User: The target is a cupin type-2 domain-containing protein from the Microgenomates group, possibly just one domain of it: MNHKENIDTLPTEQIHDGTAFVKRLVRVGKKNGRLQTFNYAWIKKGGQLESHAHPDGIEYYYFLSGSGKMLLDKDWLDVNSGDFVIVPPKTTHSLKNPHNEDLKFLTIRTLLT

The starting design is an 84-residue minibinder: MKKETRKLLEEIFKEVFEAIEEMKEDADEEYEEDVREVDEDEDLPEEEKREIKEELKYDHEDDKDLLEQAERRIKKFKKAILAR

Predicted complex (target, then binder):
Amino acid sequence: MNHKENIDTLPTEQIHDGTAFVKRLVRVGKKNGRLQTFNYAWIKKGGQLESHAHPDGIEYYYFLSGSGKMLLDKDWLDVNSGDFVIVPPKTTHSLKNPHNEDLKFLTIRTLLT
Amino acid sequence: MKKETRKLLEEIFKEVFEAIEEMKEDADEEYEEDVREVDEDEDLPEEEKREIKEELKYDHEDDKDLLEQAERRIKKFKKAILAR
Repeated sequence: MNHKENIDTLPTEQIHDGTAFVKRLVRVGKKNGRLQTFNYAWIKKGGQLESHAHPDGIEYYYFLSGSGKMLLDKDWLDVNSGDFVIVPPKTTHSLKNPHNEDLKFLTIRTLLT
Repeated sequence: MKKETRKLLEEIFKEVFEAIEEMKEDADEEYEEDVREVDEDEDLPEEEKREIKEELKYDHEDDKDLLEQAERRIKKFKKAILAR
């Protein structure tokens, strides 16, 4: 008997030019809940998530494997497996993978309070 | 895993599960209000009221199922992350 759920069976969405990918663990039609996103994501070699900001939510990144570079407003950070990053509202952020290994991470966005 | 990181993850997962419970409660309240609005509509024939309420019921059940699936997946993911 198989009780395992495999996240590989969730739909994969490509971001822009096919170098970043997302699987959504929360798929509800209504967008008003405090939990906005819970995603498993990865960025291939040379890929990136373009710079953006969220106006009214806090976003958490937990890096599962690989390494990369993350922009928070004006500050570049090295990110590695096991790192945890908090992105406050209205904080411009982006993420690059200049390395061969896929950069895999969890993103969670919640509305404040 | 560092002690500080584990503590932050536990707090975030707690917030995530609380948010899911809020979303379930909000879905129940929205359903009850939608049903009430249909029942109170004096311009709808009874057969149309019945058809609309059946659709509301199925949509509500689907929304709840998706939230419960999300909750189960996130619980398993939490266990895997906090194990290492």

Where do they meet?

Reply: Every structure and outcome here is a computed prediction, with no experiment behind it. The binder lays two helices across target strands bearing F38, Y60, Y62, L64, F84 and L106. Target loops add the greasy L25, V26, V28 and L35 and the charged E5, K30 and R34. Each round makes swaps in the incumbent, the best design so far, and is compared with it.

User: The first round swaps A19E and E30R in the binder. Does binding improve?

Reply: No, predicted binding declines sharply. In the first helix, A19 rests against target R34 and L35, while E30 forms a salt bridge with target K30. The variant has no reliable placement on the target. Glutamate may crowd the first spot and arginine may repel the lysine, but the pair hides which matters.

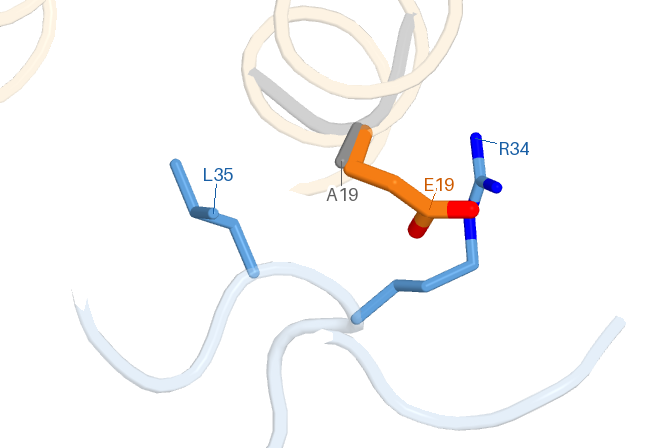
A19E by target R34 and L35, overlaid on the incumbent's pose, with the old side chain gray, the new one orange and target residues blue. Dashes in these pictures mark polar contacts in a single prediction; the discussion ignores those that don't recur across predictions.

User: Characterise the effect of F77M.

Reply: Very unfavourable: modelled binding suffers badly. From the second helix, F77 presses against target F38, L64 and L106. With methionine, no convincing complex emerges. It is still hydrophobic, so this patch probably wants the shape of a phenyl ring as well.

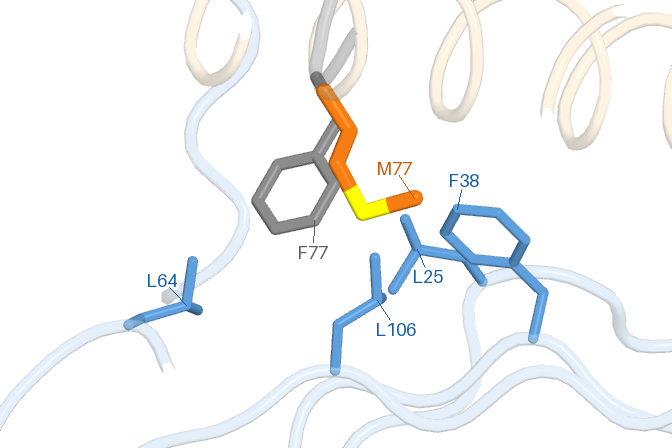
F77M among target L25, F38, L64 and L106, overlaid on the incumbent's pose.

User: Is the L9M and R73Q variant worse than the incumbent?

Reply: Yes, it is predicted to be far worse. Binder L9 sits on target Y62 and F84, and binder R73 lies along target L10 and L25 while pairing with target E5. The new pose is uncertain. Glutamine gives up charge and reach, and methionine gives up leucine's branching; either could be costly.

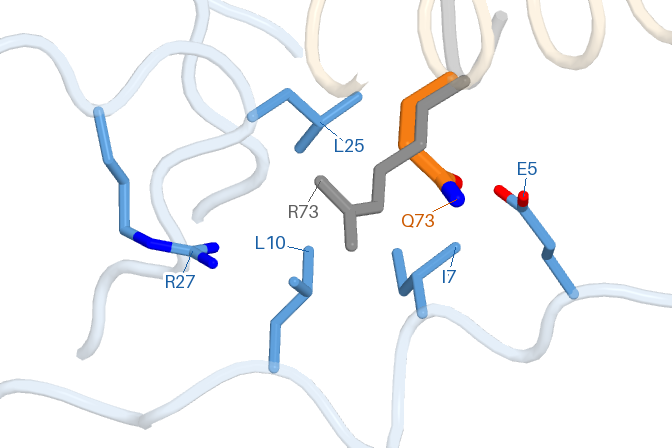
R73Q near target E5, L10 and L25, overlaid on the incumbent's pose.

User: With T5I and E18V, is binding tightened or loosened?

Reply: Much loosened, by the look of the prediction. Both are in the first helix, where T5 grazes target Y62, G82 and F84, and E18 grazes target R34. The variant finds no dependable pose, which such faint contacts do little to explain.

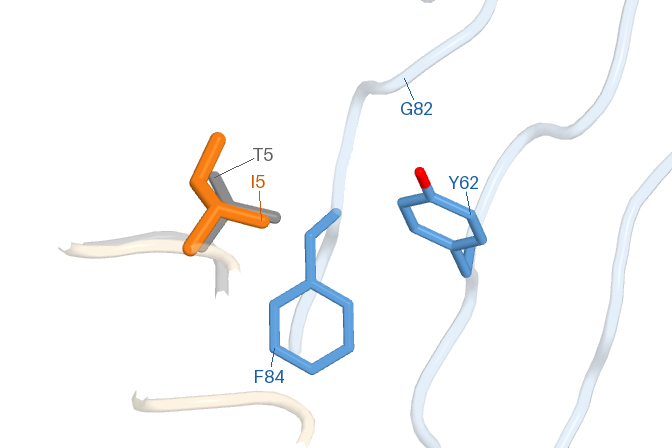
T5I by target Y62, G82 and F84, overlaid on the incumbent's pose.

User: Does E30M improve on the incumbent?

Reply: No, computed binding declines. Methionine cannot keep the salt bridge from binder E30 to target K30, and the binder's placement becomes unclear. That charge pair may help hold this version of the design.

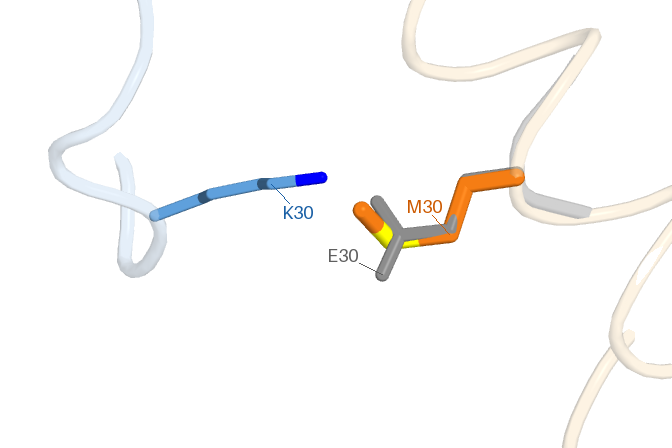
E30M beside target K30, overlaid on the incumbent's pose.

User: What is the effect of M1R with L9D?

Reply: Strongly unfavourable for predicted binding. M1, at the binder's tip, only brushes target Y62, whereas L9 nestles against target Y62 and F84. No trustworthy pose remains. A carboxylate pressed against aromatic rings is the likelier problem, though neither swap is seen alone.

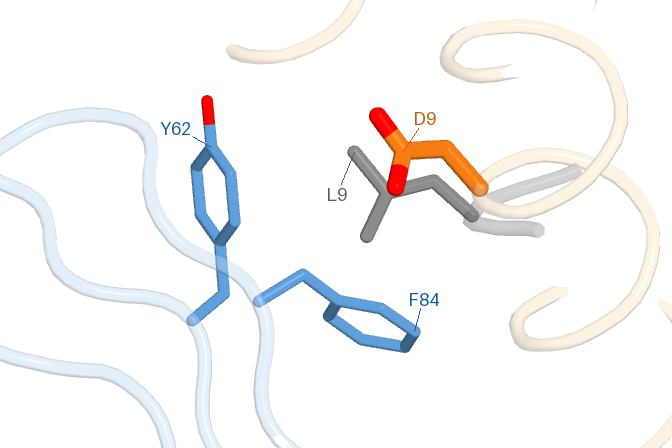
L9D against target Y62 and F84, overlaid on the incumbent's pose.

User: Is A19E on its own worse than the incumbent?

Reply: Yes, far worse in the model, with no settled binding position. It therefore does harm without E30R. Alanine's methyl fits against target R34 and L35, and the longer glutamate may lack room there, despite the positive charge nearby.

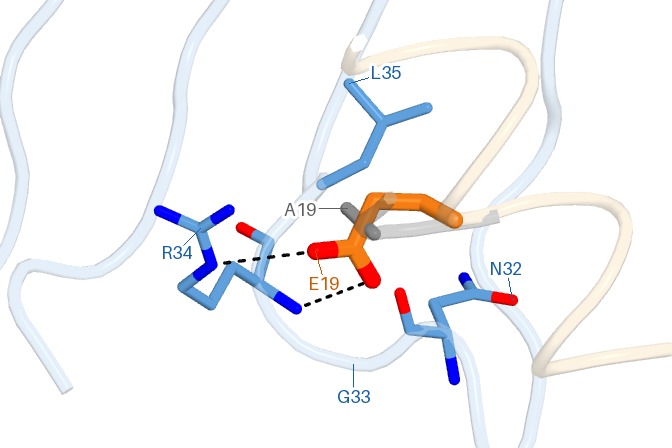
A19E beside target N32, G33, R34 and L35.

User: Do I12W and F77W tighten or loosen binding?

Reply: They are predicted to loosen it greatly. Binder I12 meets target Y60 and F84, and binder F77 meets target F38, L64 and L106. With tryptophan at both, the pose is in doubt. The large rings plausibly overfill one spot or both.

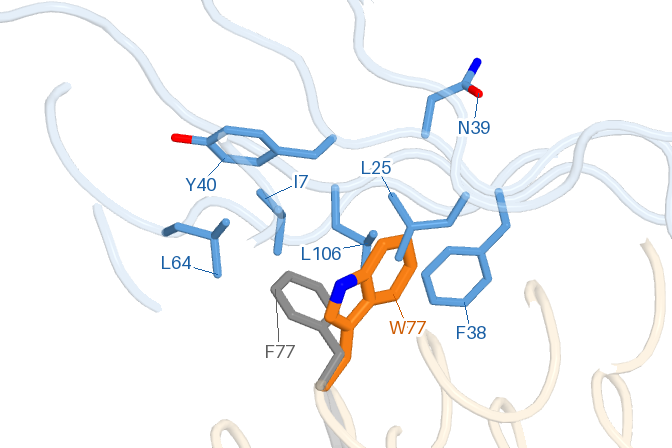
F77W among target F38, Y40, L64 and L106, overlaid on the incumbent's pose.

User: Is binding improved by A19G with A70L?

Reply: No, it is expected to fall steeply. Binder A19 touches target R34 and L35, and A70, in the second helix, touches target V26. The variant cannot be placed with confidence. Glycine removes a methyl and tends to weaken helices, while leucine adds bulk at a close contact, so both are suspects.

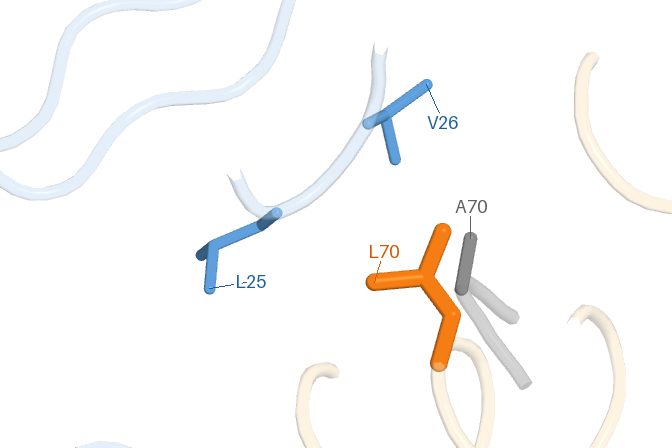
A70L next to target L25 and V26.

User: How would you characterise I12Y with A19Y?

Reply: Highly unfavourable: predicted binding suffers and the pose becomes unreliable. Binder I12 lies against target Y60 and F84, and binder A19 against target R34 and L35. Tyrosines at either place could prop the first helix away from the target.

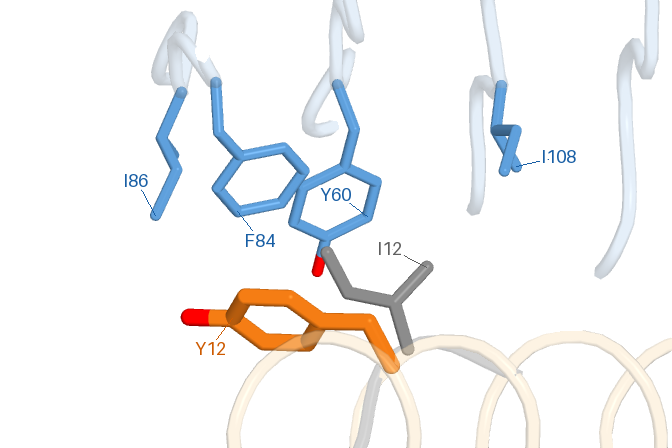
I12Y among target Y60, F84, I86 and I108, overlaid on the incumbent's pose.

User: Is the L66Q variant worse than the incumbent?

Reply: No, it is predicted to bind better. L66, in the second helix, skims target R27 and V28, and glutamine just skims target R27. A polar side chain may suit this fringe position, but the contacts show no clear cause. L66Q is carried forward.

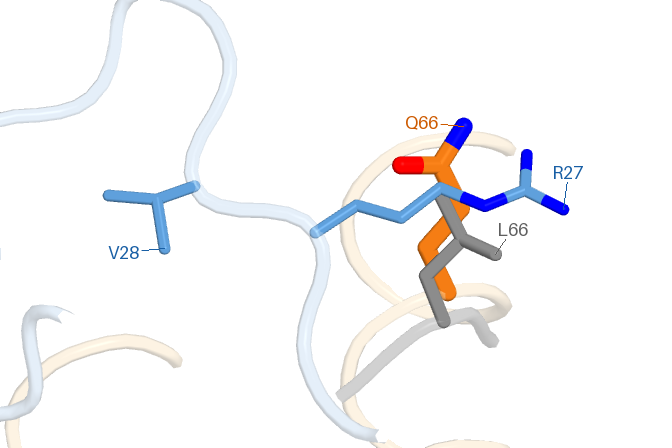
L66Q near target R27 and V28.

User: With A19L, is binding tightened or loosened?

Reply: Greatly loosened, going by the model, and no firm pose is found. Leucine might seem a good partner for target L35, yet it fares as poorly as glutamate. That suggests binder position 19 is limited by the space beside target R34 and L35, whatever the charge.

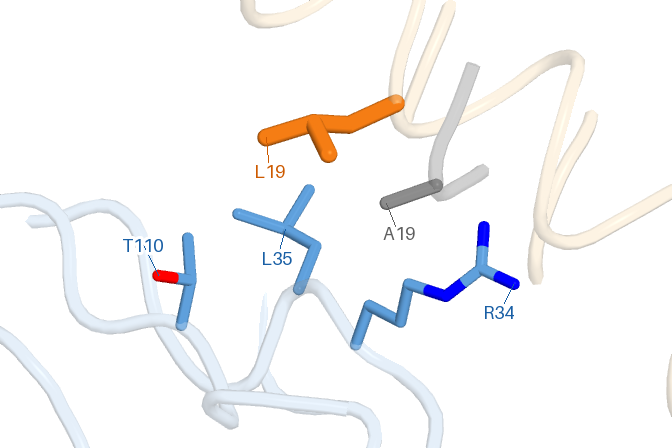
A19L beside target R34, L35 and T110.

User: Do L8Q and E15L improve binding?

Reply: Yes, predicted binding improves. Binder Q8 leans on target F84 as the leucine does. Binder E15 has a salt bridge to target R34 and a hydrogen bond to target T110; L15 gives up both and makes a nonpolar contact with that threonine. Binder E18 now pairs with target R34, perhaps compensating.

Elsewhere, binder T5 gains contact with target F84, and binder I12 with target I108. Binder V16, I20 and R73 lose target I108, L35 and L25, respectively. Neither swap can take sole credit, and both join the incumbent.

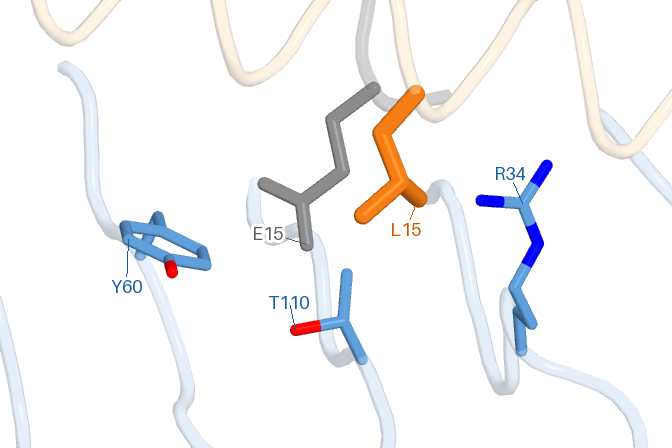
E15L among target R34, Y60 and T110.

User: Characterise A70V together with I81V.

Reply: Very unfavourable for computed binding, and the binder shifts. In the second helix, position 70 moves from target V26 to L25, while the shorter V81 keeps target Y62. Binder I20 picks up target V26, and binder R73 reaches target I7 and D8. However, binder L15 leaves target T110, and binder E18 and E22 lose their salt bridges to target R34. Small changes on one helix can apparently dislodge the other.

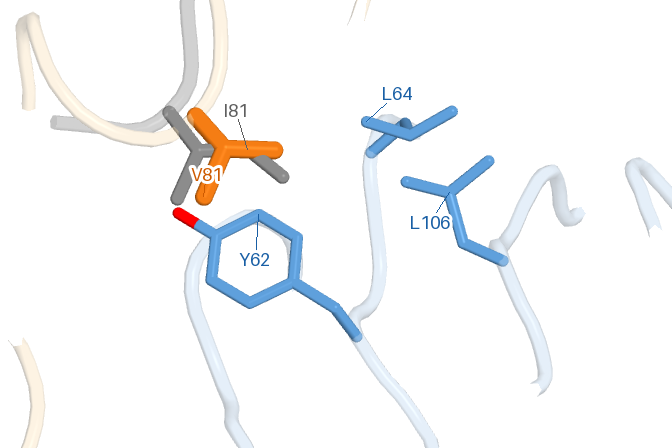
I81V near target Y62, L64 and L106.

User: Is L67E with R84F worse than the incumbent?

Reply: Yes, much worse by prediction, with no credible pose. Binder L67 covers target V28, and R84, at the binder's end, hydrogen-bonds to target Y62 and the backbone of target L64. Glutamate brings charge to a greasy contact, and phenylalanine cannot make those bonds. Their separate costs are unknown.

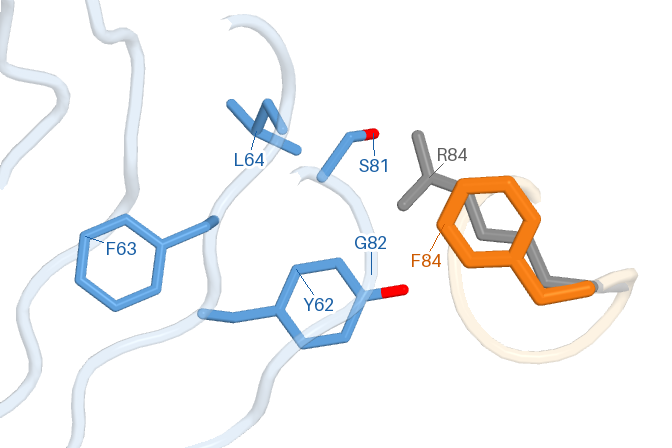
R84F by target Y62, F63 and L64, overlaid on the incumbent's pose.

User: Do T5F and I81W tighten or loosen binding?

Reply: Modelled binding looks far looser. Binder T5 rests on target F84 and binder I81 on target Y62, but the variant has no well-defined seat. The target's rings evidently do not guarantee a welcome for more rings, perhaps because space is short.

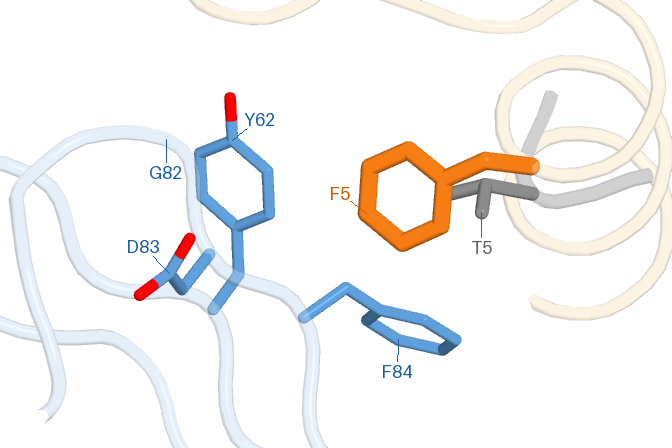
T5F by target Y62, G82 and F84, overlaid on the incumbent's pose.

User: Is binding better with E22D and E30N?

Reply: No, predicted binding drops a long way, and the pose is unresolved. Binder E22 forms a salt bridge with target R34, and aspartate keeps the charge but may fall short. Binder E30 by now hardly touches target K30, which makes E22D the more natural suspect.

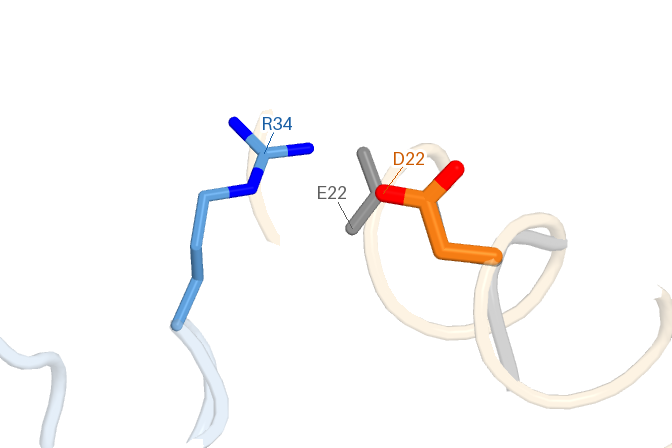
E22D facing target R34, overlaid on the incumbent's pose.

User: What is the effect of I12V with K64L?

Reply: Favourable: computed binding improves. Binder I12 touches target Y60, F84 and I108, and the smaller valine keeps only target Y60. Binder position 64 has no lasting target contact as lysine or leucine. Binder R73 gains a hydrogen bond to the backbone of target E5. Valine may let the helix settle, or leucine may steady the binder itself, but the pair cannot be untangled. Both are carried forward.

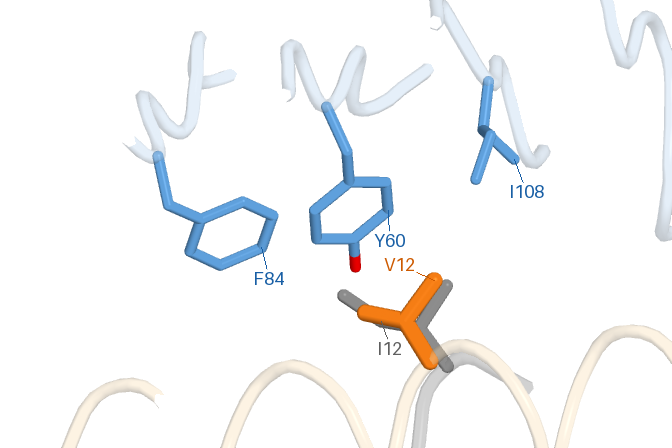
I12V among target Y60, F84 and I108.

User: Is T5I with E30N worse than the incumbent?

Reply: No, it is predicted to be about equivalent, so the incumbent stays. Binder I5 touches target F84 just as threonine does, and binder position 30 has no persistent target contact before or after. This points toward E18V and E22D as the trouble in the earlier pairs, though the design has changed since then.

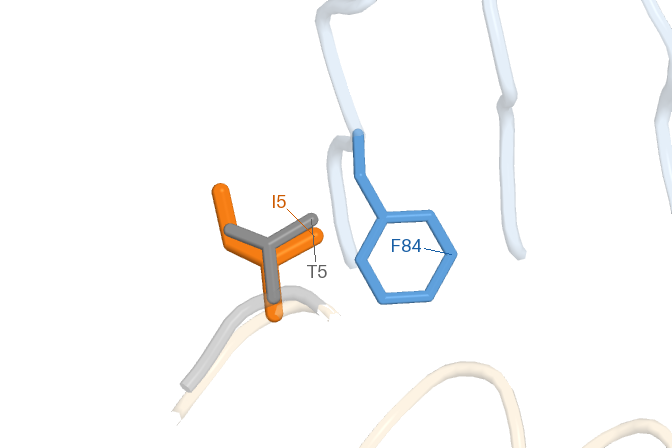
T5I against target F84.

User: Which design is best overall?

Reply: It carries L8Q, I12V, E15L, K64L and L66Q, and is predicted to bind far better than the start, with a confidently modelled interface. Its sequence is: MKKETRKQLEEVFKLVFEAIEEMKEDADEEYEEDVREVDEDEDLPEEEKREIKEELKYDHEDDLDQLEQAERRIKKFKKAILAR

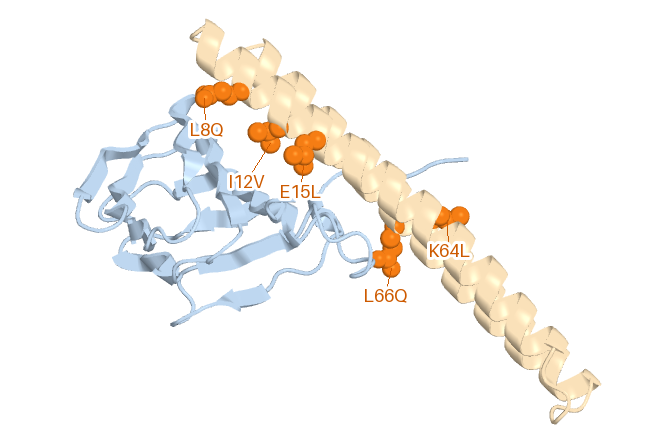
The whole final complex, with the target pale blue, the binder pale orange and the side chains that differ from the start as orange spheres.

User: What does this target want from a binder?

Reply: The predictions favour a closely fitted hydrophobic face. On the binder's first helix, L9, V12, F13, V16 and M23 cover target Y62, F84, Y60, F38, L35 and V26. On its second, L67, I74 and I81 cover target V28, F38, Y62 and L64. Binder F77, now against target I7, L25, Y40 and L106, is best left as phenylalanine. Alanine is favoured at binder position 19, beside target L35, and less certainly at 70, beside target V26.

Around that face, the models favour long charged side chains. Binder E18 and E22 pair with target R34, binder R72 and K76 pair with target E5, and binder R73 and R84 hydrogen-bond to the target's backbone. Glutamine suits binder position 66, and Q8 with L15 does well as a pair. The charge at binder position 30 seems useful at the start but dispensable later.

The predictions argue against enlarging binder A19. More tentatively, since those swaps come in pairs, they discourage big aromatics at binder positions 5, 12 and 81, acids at 9 and 67, and shortening or neutralising the side chains that reach target R34 and E5 from binder positions 18, 22 and 73.